The target is a tetratricopeptide repeat protein from Helicobacter pylori, possibly a single domain of it.

Target sequence: AKGVQKDLKKALANFKRGCHLKDGASCVSLGYMYEAGMNVRQNEEEALNLYKKGCSLKEGSGCYNVAVMYYTGKGAPKDLDKATSYYKKGCALGFSGSCKILEVVGKKSDNLQDDAQNDTQDDTQ

Starting nanobody, numbered sequentially along the chain: QVQLQESGGGLVQAGGSLRLSCAASGSIYHNAILTWYRQAPGKQREWVATMLPGGLGVYASSVEGRFTLSRDNAKNTVYLQMNSLKPEDTAVYYCNLDQNNREYWGQGTQVTVSS

Here is the predicted structure of the unmutated complex.
């Protein structure tokens, strides 16, 4: 327990320095600590800002985390268009989780579109 | 490194229920993607359900309304509650964990639904 707290404090300091030095992975790690409240007061808005910084530094996990926060409305109002845009960025940067989400959401969208298309054509005669 | 172990499968009559567990040997990140797949004999592996970060479940149309995802972070375990089971749900069920740009698979658990 004490060793874990000391490790977290050291990790926080290292991630802050790394993010300041424009290491995208450090920005994302720091963002996660704020999102989870790990050795800092939980702050979803700050987490979102740090993930955005990571994404802009080409860290795909940052783009993924931004997308998740917009998809769920954490740290910012829910915005599915922004979520999709950031999932696409993350997938293009090689973060497999982003690609998986796009695949799953695409399947749901295709199903809903097929149902809506059938209903709409019948109704809009 | 994370190891995944599914459990909770078995033989059940149509209309019955089972709860599958996927236990991880390490921490499951809160932004992890947890997915259940299934594979019936002679068929391609099929997507069943995904738990998105934040706990929102997305389900294949064939199981929506009958299957429910949940997780217990203290036990590093994800659950798939399967209700109103049908013979076509018979398959080996695999859990998949995607976190930190790494993908982990369990060995699978057999679910058999008799008519």
């Amino acid at each position: 327990a004490k060793g874990v707290q000391k490790d977290l404090k050291k990790a926080l300091a290292n991630f802050k320095r790394g993010c300041h030095l424009k290491d995208g992975a450090s920005c994302v790690s720091l963002g996660y600590m704020y999102e989870a409240g790990m050795n800092v007061r939980q702050n979803e808005e700050e987490a979102l800002n740090l993930y955005k910084k990571g994404c802009s530094l080409k860290e795909g996990s940052g783009c993924y985390n931004v997308a998740v926060m917009y998809y769920t409305g954490k740290g910012a109002p829910k915005d599915l268009d922004k979520a999709t845009s950031y999932y696409k960025k993350g997938c293009a940067l090689g973060f497999s989780g982003s690609c998986k989400i796009l695949e799953v959401v695409g399947k749901k969208s295709d199903n809903l579109q097929d149902d809506a298309q059938n209903d709409t054509q019948d109704d809009t005669q | 490194q994370v190891q995944l172990q599914e459990s909770g499968g078995g033989l059940v009559q149509a209309g019955g229920s089972l709860r599958l567990s996927c236990a991880a040997s390490g921490s499951i990140y809160h932004n992890a993607i947890l997915t259940w797949y299934r594979q019936a004999p002679g068929k391609q592996r099929e997507w069943v359900a995904t738990m998105l970060p934040g706990g929102l479940g997305v389900y294949a149309s064939s199981v929506e309304g009958r299957f429910t995802l949940s997780r217990d972070n203290a036990k590093n375990t994800v659950y798939l509650q399967m209700n109103s089971l049908k013979p076509e749900d018979t398959a080996v069920y695999y859990c998949n964990l995607d976190q930190n740009n790494r993908e982990y698979w369990g060995q699978g658990t057999q679910v058999t639904v008799s008519s």

All structures and outcomes here are computed predictions, and none has been tested by experiment.

The first candidate is L56T, and the binding call is a predicted improvement on the starting design. In the binder's CDR2, L56 packs against target Y71, whereas the smaller, more polar threonine has no steady target contact. Elsewhere, binder D98 comes to pack against target K100, and binder H30 loses its hydrogen bond and packing with target E35. These contacts do not readily explain the gain, though a leucine is evidently not needed here. L56T is kept, making this candidate the current lead.

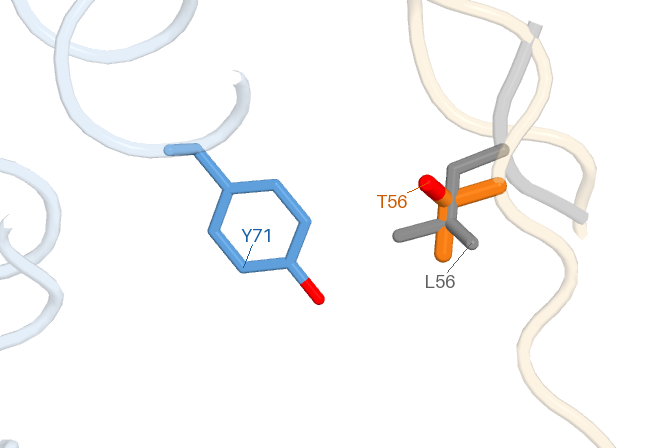
L56T beside target Y71, with the old side chain in gray, the new one in orange and the target in blue. These views use one predicted model apiece and draw its polar contacts as dashes; the text counts only contacts that most of the models share.

With L52I added, binding to the target rises, per the model. This CDR2 residue packs against target Y71 and I101 both before and after the substitution. Isoleucine is as hydrophobic as leucine but branches closer to the backbone, so it may fit this nonpolar surface more snugly or hold the loop steadier. The contacts alone cannot say which. The current lead becomes L56T/L52I.

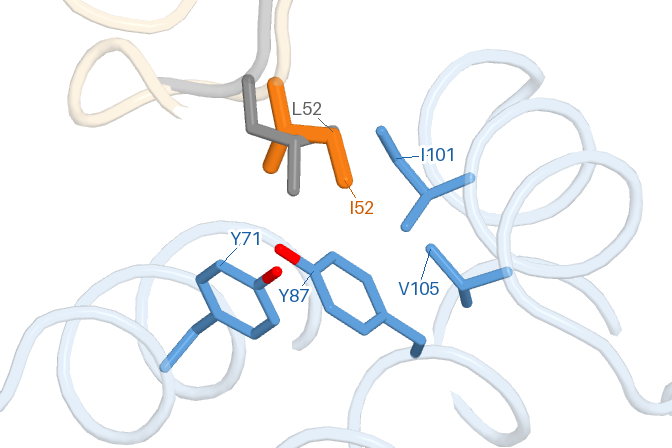
L52I with target Y71, Y87, I101 and V105.

Where N101H is made, the binder's predicted affinity slips. N101, in CDR3, packs against target F95 and hydrogen-bonds to both the side chain and the backbone of target S96. Histidine keeps the F95 packing but bonds to target S61 instead. Binder H30 regains its bond to target E35, while binder D98 stops packing against target K100. The new bonds apparently do not make up for those to S96, and the substitution is dropped.

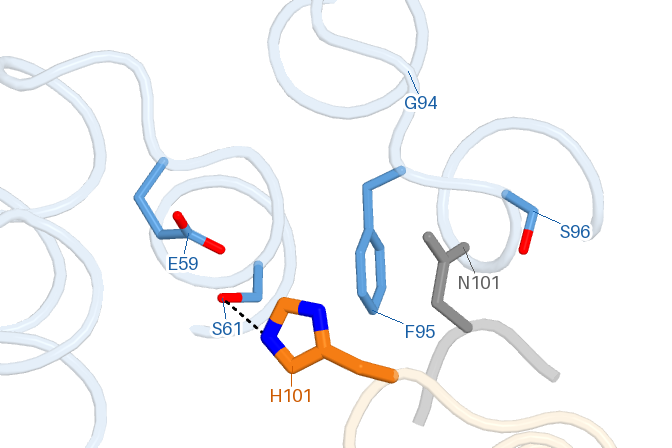
N101H with target E59, S61, G94, F95 and S96.

For T35H, the call is much weaker predicted binding than the current lead. Binder T35, assigned to CDR1, only grazes target K100, and the larger histidine packs against it. At the same time, binder I33 loses its packing on K100 and binder N96 loses its hydrogen bond to it, while binder P53 picks up target Y64. The ring probably crowds a lysine that is already well surrounded, so T35 stays.

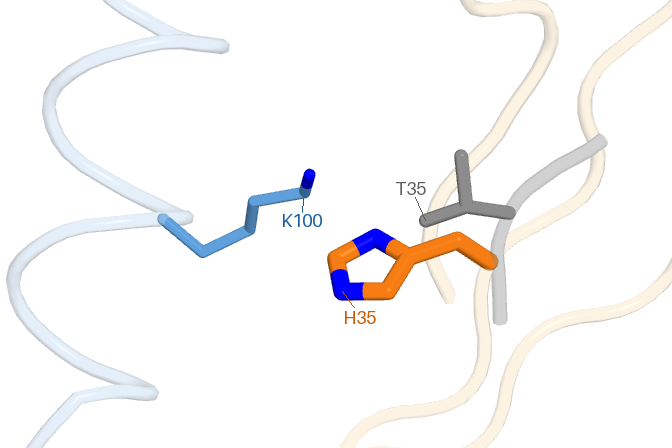
T35H beside target K100.

The next candidate carries N101V, and binding drops, per the model. Valine still packs against target F95, but its side chain cannot form hydrogen bonds, and the links to target S96 disappear. Binder D98 also loses its packing on target K100, while binder H30 recovers its packing and bond with target E35. As with histidine, touching F95 seems insufficient without the bonds to S96. The current lead is unchanged.

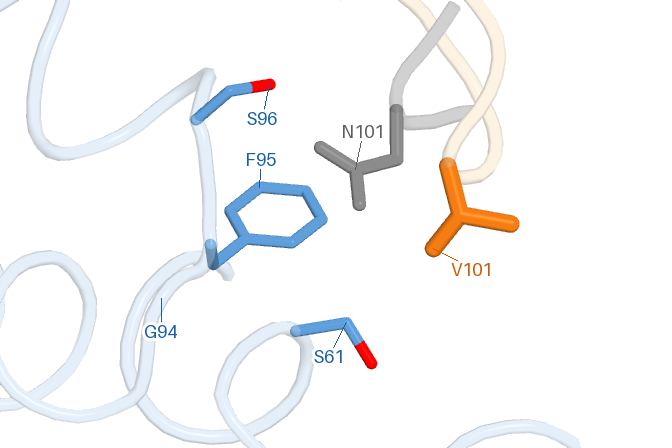
N101V with target S61, G94, F95 and S96.

When P53F is made, predicted affinity falls steeply. P53, in CDR2, rests on target V68, and phenylalanine reaches further to touch target Y32 and E35 as well. New contacts also appear from binder V58 to target Y71, from the binder Y59 backbone to target K108, and from binder D98 to target S96. However, the binder N31 backbone loses its hydrogen bond to target Y64, and binder T50 leaves target V104. The bulky ring may unseat its neighbors, or the loop may need proline's rigidity. P53 is retained.

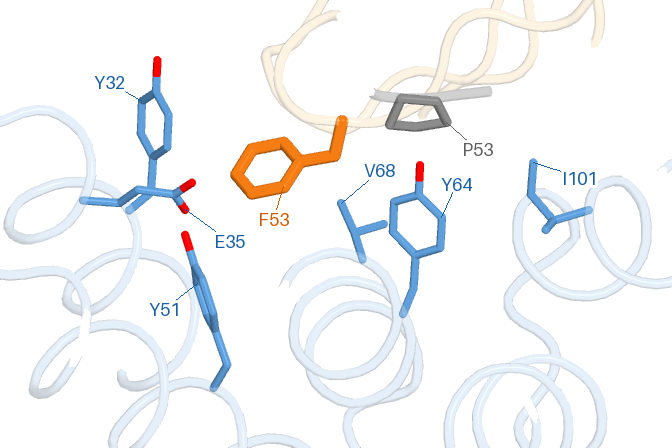
P53F with target Y32, E35, Y51, Y64, V68 and I101.

The call on N101L is a large predicted loss of binding against the current lead. Leucine resembles asparagine in size and shape and keeps the packing on target F95, but it gives up the hydrogen bonds to target S96. No other contacts change, which points to the polar amide as the useful part of N101. The contacts do not show why leucine fares worse than valine or histidine. The substitution is not kept.

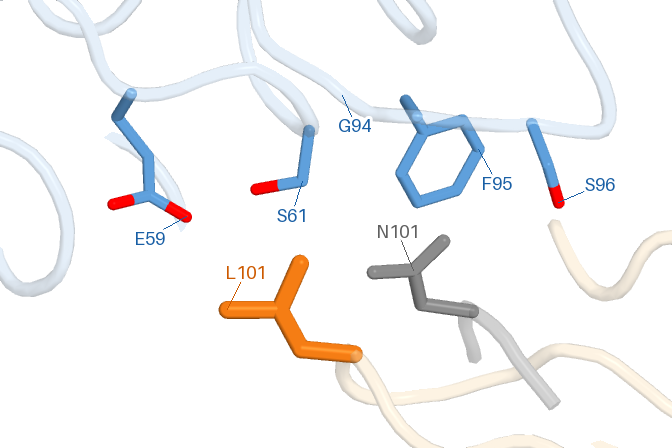
N101L with target E59, S61, G94, F95 and S96.

With P53S, binding drops sharply, per the model. No reliable pose emerges, so there are no new contacts to compare with the proline's packing on target V68. Serine is small, which suggests that excess bulk is not the only way to upset this position. It offers less nonpolar surface than proline and frees the backbone, and either change could matter. The current lead keeps its proline.

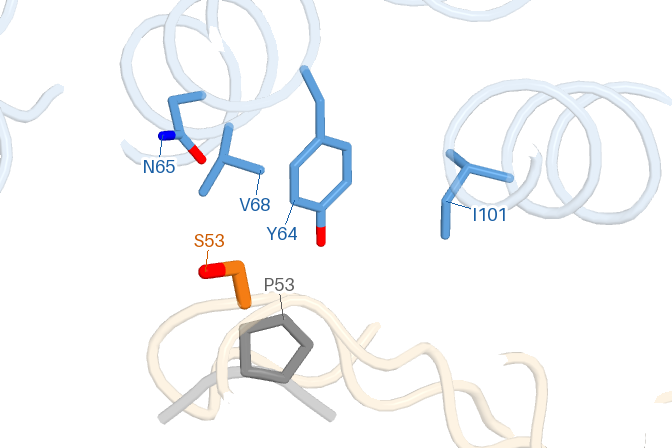
P53S with target Y64, N65, V68 and I101.

Where I33Y is made, expected affinity plunges. I33, in CDR1, is nestled among target Y64, G97, K100 and I101, and with tyrosine in its place the complex cannot be modelled with confidence. The space over a glycine in a helix can suit a compact hydrophobic side chain, and a long aromatic ring with a polar tip is probably too much for it. I33 stays.

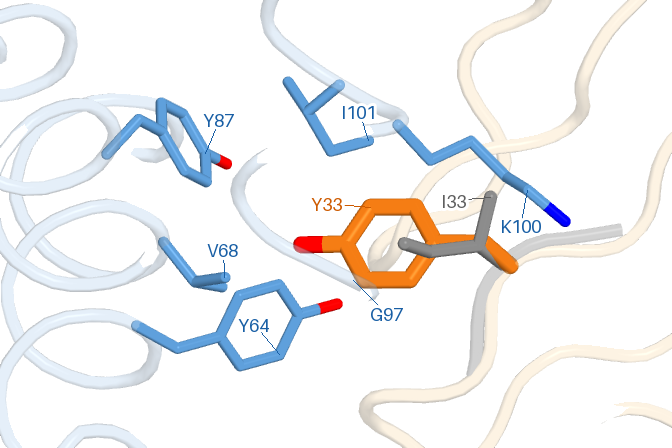
I33Y laid onto the earlier design's pose, with target Y64, V68, Y87, G97, K100 and I101.

For I33L, predicted binding is weakened relative to the current lead. Leucine keeps the packing on target G97, K100 and I101 but loses Y64, which binder P53 now touches. Binder D98 gains a hydrogen bond to target S96, and binder N101 gains one to the target G94 backbone. Packing is lost between binder T50 and target V104, and between D98 and K100. Since leucine and isoleucine are the same size, the site appears to select for shape too. The substitution is set aside.

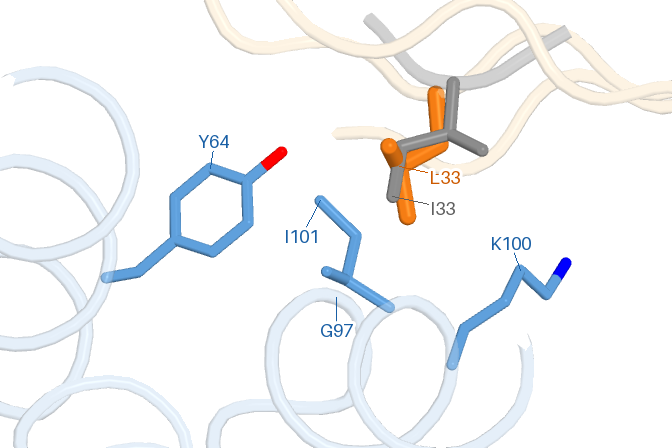
I33L with target Y64, G97, K100 and I101.

With H30R, binding holds about steady, per the model. In the current lead, this CDR1 histidine packs against target Y32. Arginine packs against target A36 instead and forms no salt bridge with the nearby target E35, despite the opposite charges. Binder V58 gains packing on target K108. Position 30 seems able to change partners at little cost, but with no clear benefit the histidine remains.

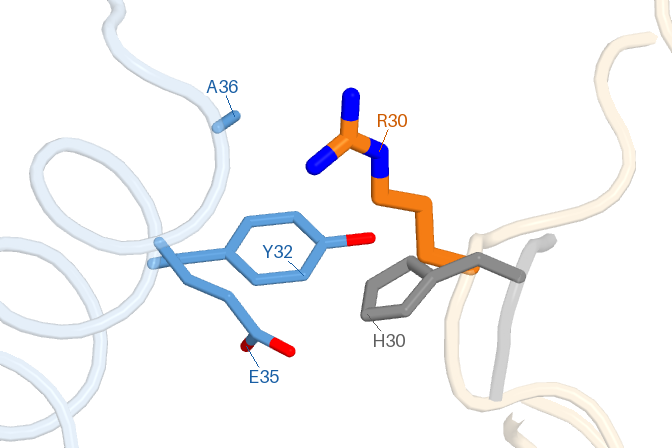
H30R with target Y32, E35 and A36.

When P53L is made, the binder's predicted affinity sinks far below that of the current lead. Leucine could in principle offer the same kind of hydrophobic contact that proline makes with target V68, yet no dependable pose is found. Taken with phenylalanine and serine, this suggests that proline's compact ring and backbone restraint matter more than hydrophobicity alone. P53L is discarded.

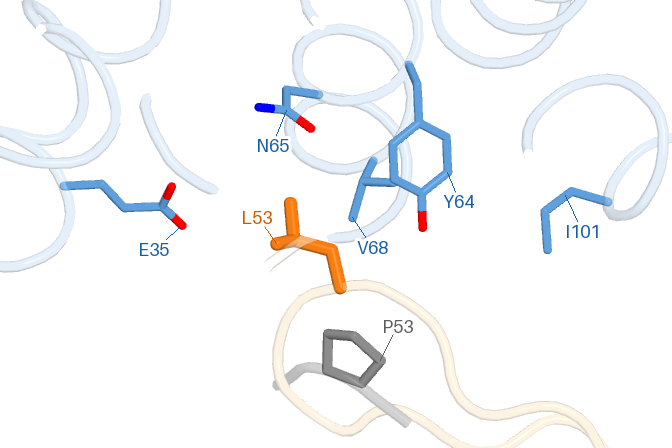
P53L with target E35, Y64, N65, V68 and I101.

The binding call for N101I is a predicted weakening. Isoleucine packs against target F95 and has no hydrogen bonds to target S96, and the binder shifts on the target. As with valine, binder H30 regains its bond and packing with target E35, while binder D98 loses its packing on target K100. The S96 bonds may therefore help to fix the position of CDR3. N101 stays in the current lead.

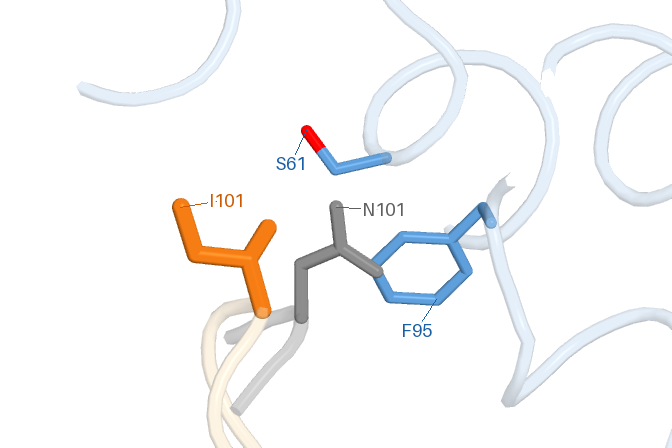
N101I with target S61 and F95, the old binder laid onto the new pose.

The candidate with H30L binds about as well as the current lead, per the model. Leucine packs against target Y32 just as histidine does, and binder V58 again picks up target K108. Histidine, arginine and leucine differ widely in charge and shape, so their similar outcomes suggest that this position asks little of its side chain. H30L is not carried forward.

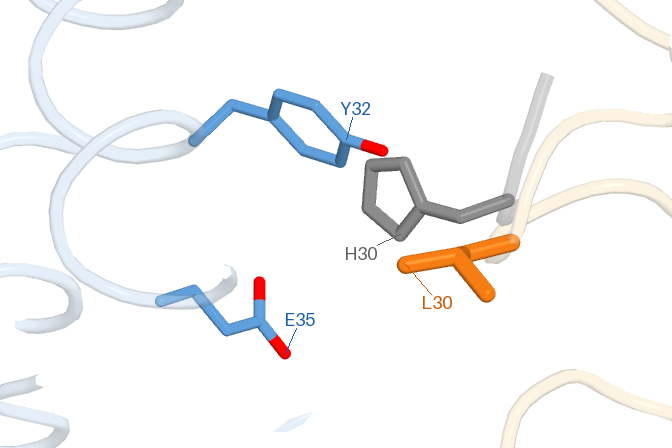
H30L with target Y32 and E35.

Where I52P is made, predicted affinity falls a long way. Isoleucine packs against target Y71 and I101, while the proline variant yields no trustworthy pose. Proline lacks the reach of leucine or isoleucine and has no backbone NH to donate a hydrogen bond. Placed directly before binder P53, it may also distort CDR2. The current lead keeps I52.

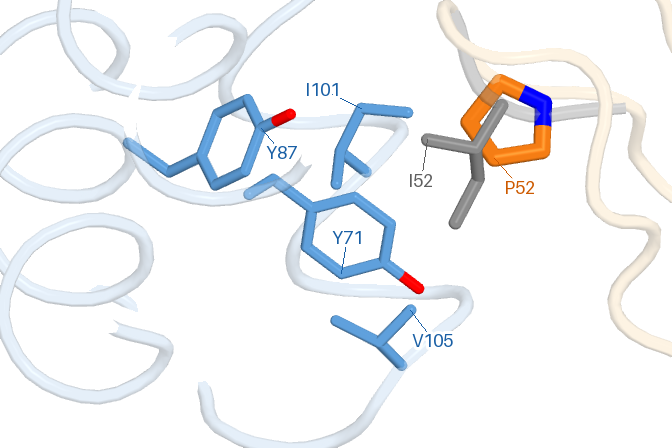
I52P laid onto the earlier design's pose, with target Y71, Y87, I101 and V105.

For P53M, the call is weaker predicted binding than the current lead. Methionine keeps target V68 and adds N65, but the pose shifts. Hydrogen bonds form from binder H30 to target E35 and from binder D98 to target S96. As with phenylalanine, the binder N31 backbone loses target Y64 and binder T50 loses target V104, and here binder I33 also leaves target K100. Methionine's flexibility may explain why it costs less than phenylalanine, serine or leucine, but proline is still preferred.

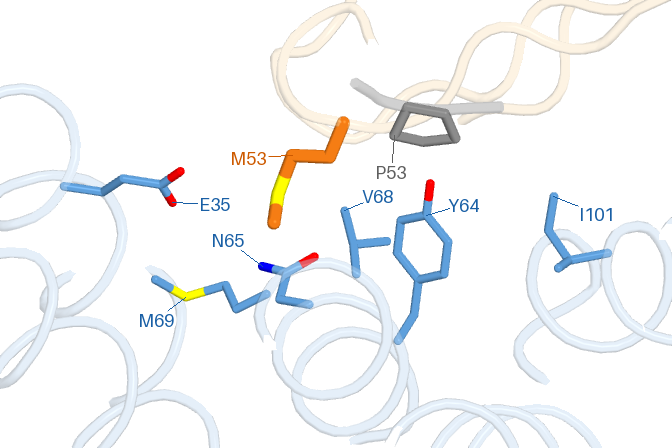
P53M with target E35, Y64, N65, V68, M69 and I101.

With N101M, binding to the target drops, per the model. Methionine retains only the packing on target F95, and the binder moves in its site. Binder H30 bonds to target E35, and binder D98 no longer packs against target K100. Whether ringed, branched or flexible, each replacement for N101 has kept F95 and lost S96, which supports the S96 hydrogen bonds as the reason asparagine is favored. The current lead stands.

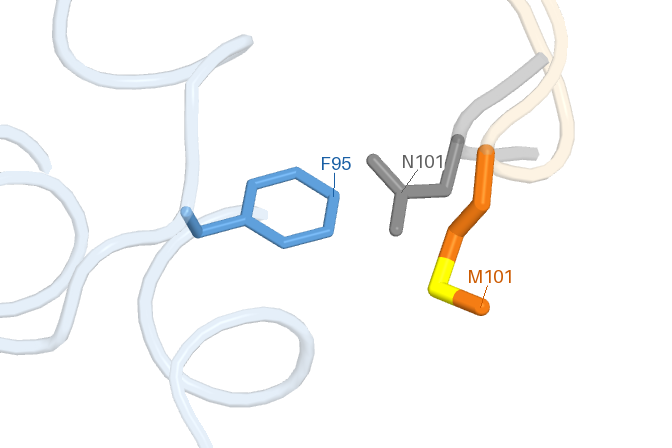
N101M with target F95, the old binder laid onto the new pose.

When N31G is made, expected affinity declines. N31, in CDR1, packs against target Y64, hydrogen-bonds to it through the binder backbone, and also bonds to target N65. Glycine preserves only the backbone bond. With no contact changes elsewhere, the loss probably reflects the missing side chain, perhaps along with a more flexible loop. N31 is retained.

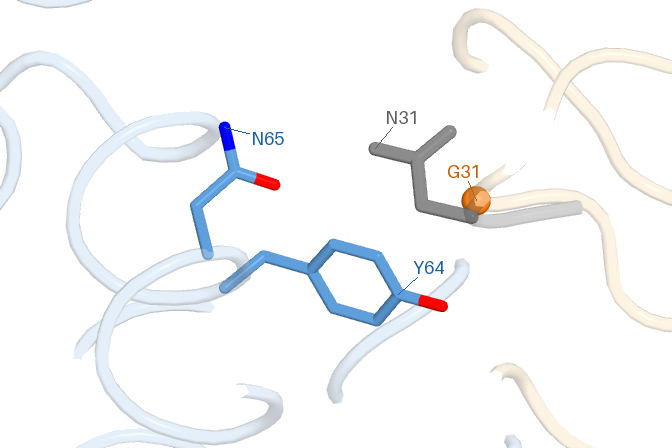
N31G with target Y64 and N65.

For A32P, the call is much stronger predicted binding than the current lead. Neither alanine nor proline makes a steady target contact at this CDR1 position, so the effect appears indirect. Binder H30 regains its hydrogen bond to target E35, binder N31 adds packing on target V68, and binder N101 gains a bond to the target G94 backbone. Sitting between binder N31 and I33, proline plausibly holds the loop in a shape that presents both well. A32P joins the current lead.

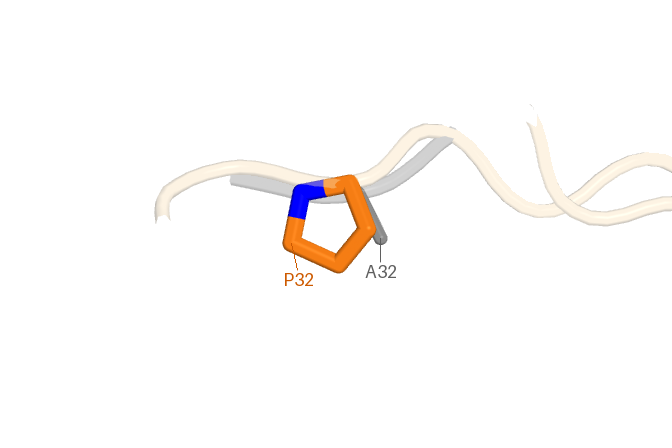
A32P, with no target residue close enough to be drawn.

The best design overall is A32P/L52I/L56T. It is predicted to bind far better than the starting nanobody, and its interface is modelled with confidence.

Final sequence: QVQLQESGGGLVQAGGSLRLSCAASGSIYHNPILTWYRQAPGKQREWVATMIPGGTGVYASSVEGRFTLSRDNAKNTVYLQMNSLKPEDTAVYYCNLDQNNREYWGQGTQVTVSS

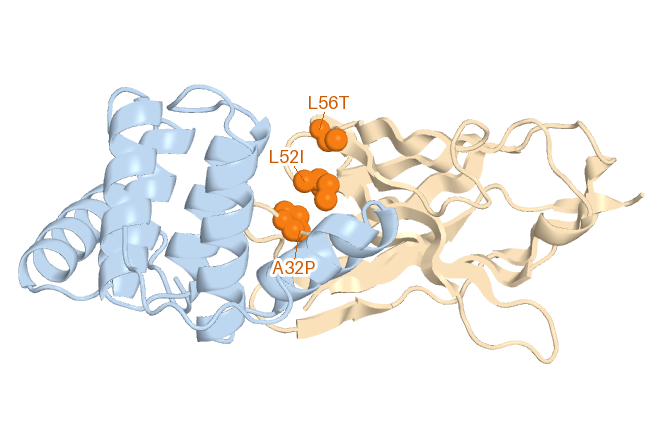
The whole final complex, with the target in pale blue, the binder in pale orange and the side chains that differ from the start as orange spheres.

Against this target, the predictions favor compact hydrophobic side chains on the helical surface formed by target Y64, V68, Y71, G97 and I101. Isoleucine is preferred to leucine at both binder positions 33 and 52, and proline does best at binder position 53, against V68. Asparagine at binder position 31 adds packing and a hydrogen bond to target N65, and the non-contacting proline at position 32 seems to help by shaping CDR1. Threonine is favored over leucine at binder position 56, and it touches Y71 in the final model. Binder position 30 tolerates histidine, arginine or leucine, at least before A32P is added.

CDR3 supplies much of the polar binding in these models. Binder position 101 favors asparagine, which packs against target F95 while bonding to S96 and the G94 backbone. Target K100 takes a hydrogen bond from binder N96 and salt bridges from binder D98 and E103. Further along the target, V104, K107 and K108 meet binder W47, T50 and V58, and binder E64 forms a salt bridge with K108. These residues around the lysines and V104 are never substituted, so their importance is inferred from contacts alone.

The predictions argue against large rings at binder positions 33 and 35, proline at 52, glycine at 31, and replacing either P53 or N101. Extra contacts tend not to pay when they displace existing ones, and the largest predicted gain comes from a residue with no steady target contact of its own.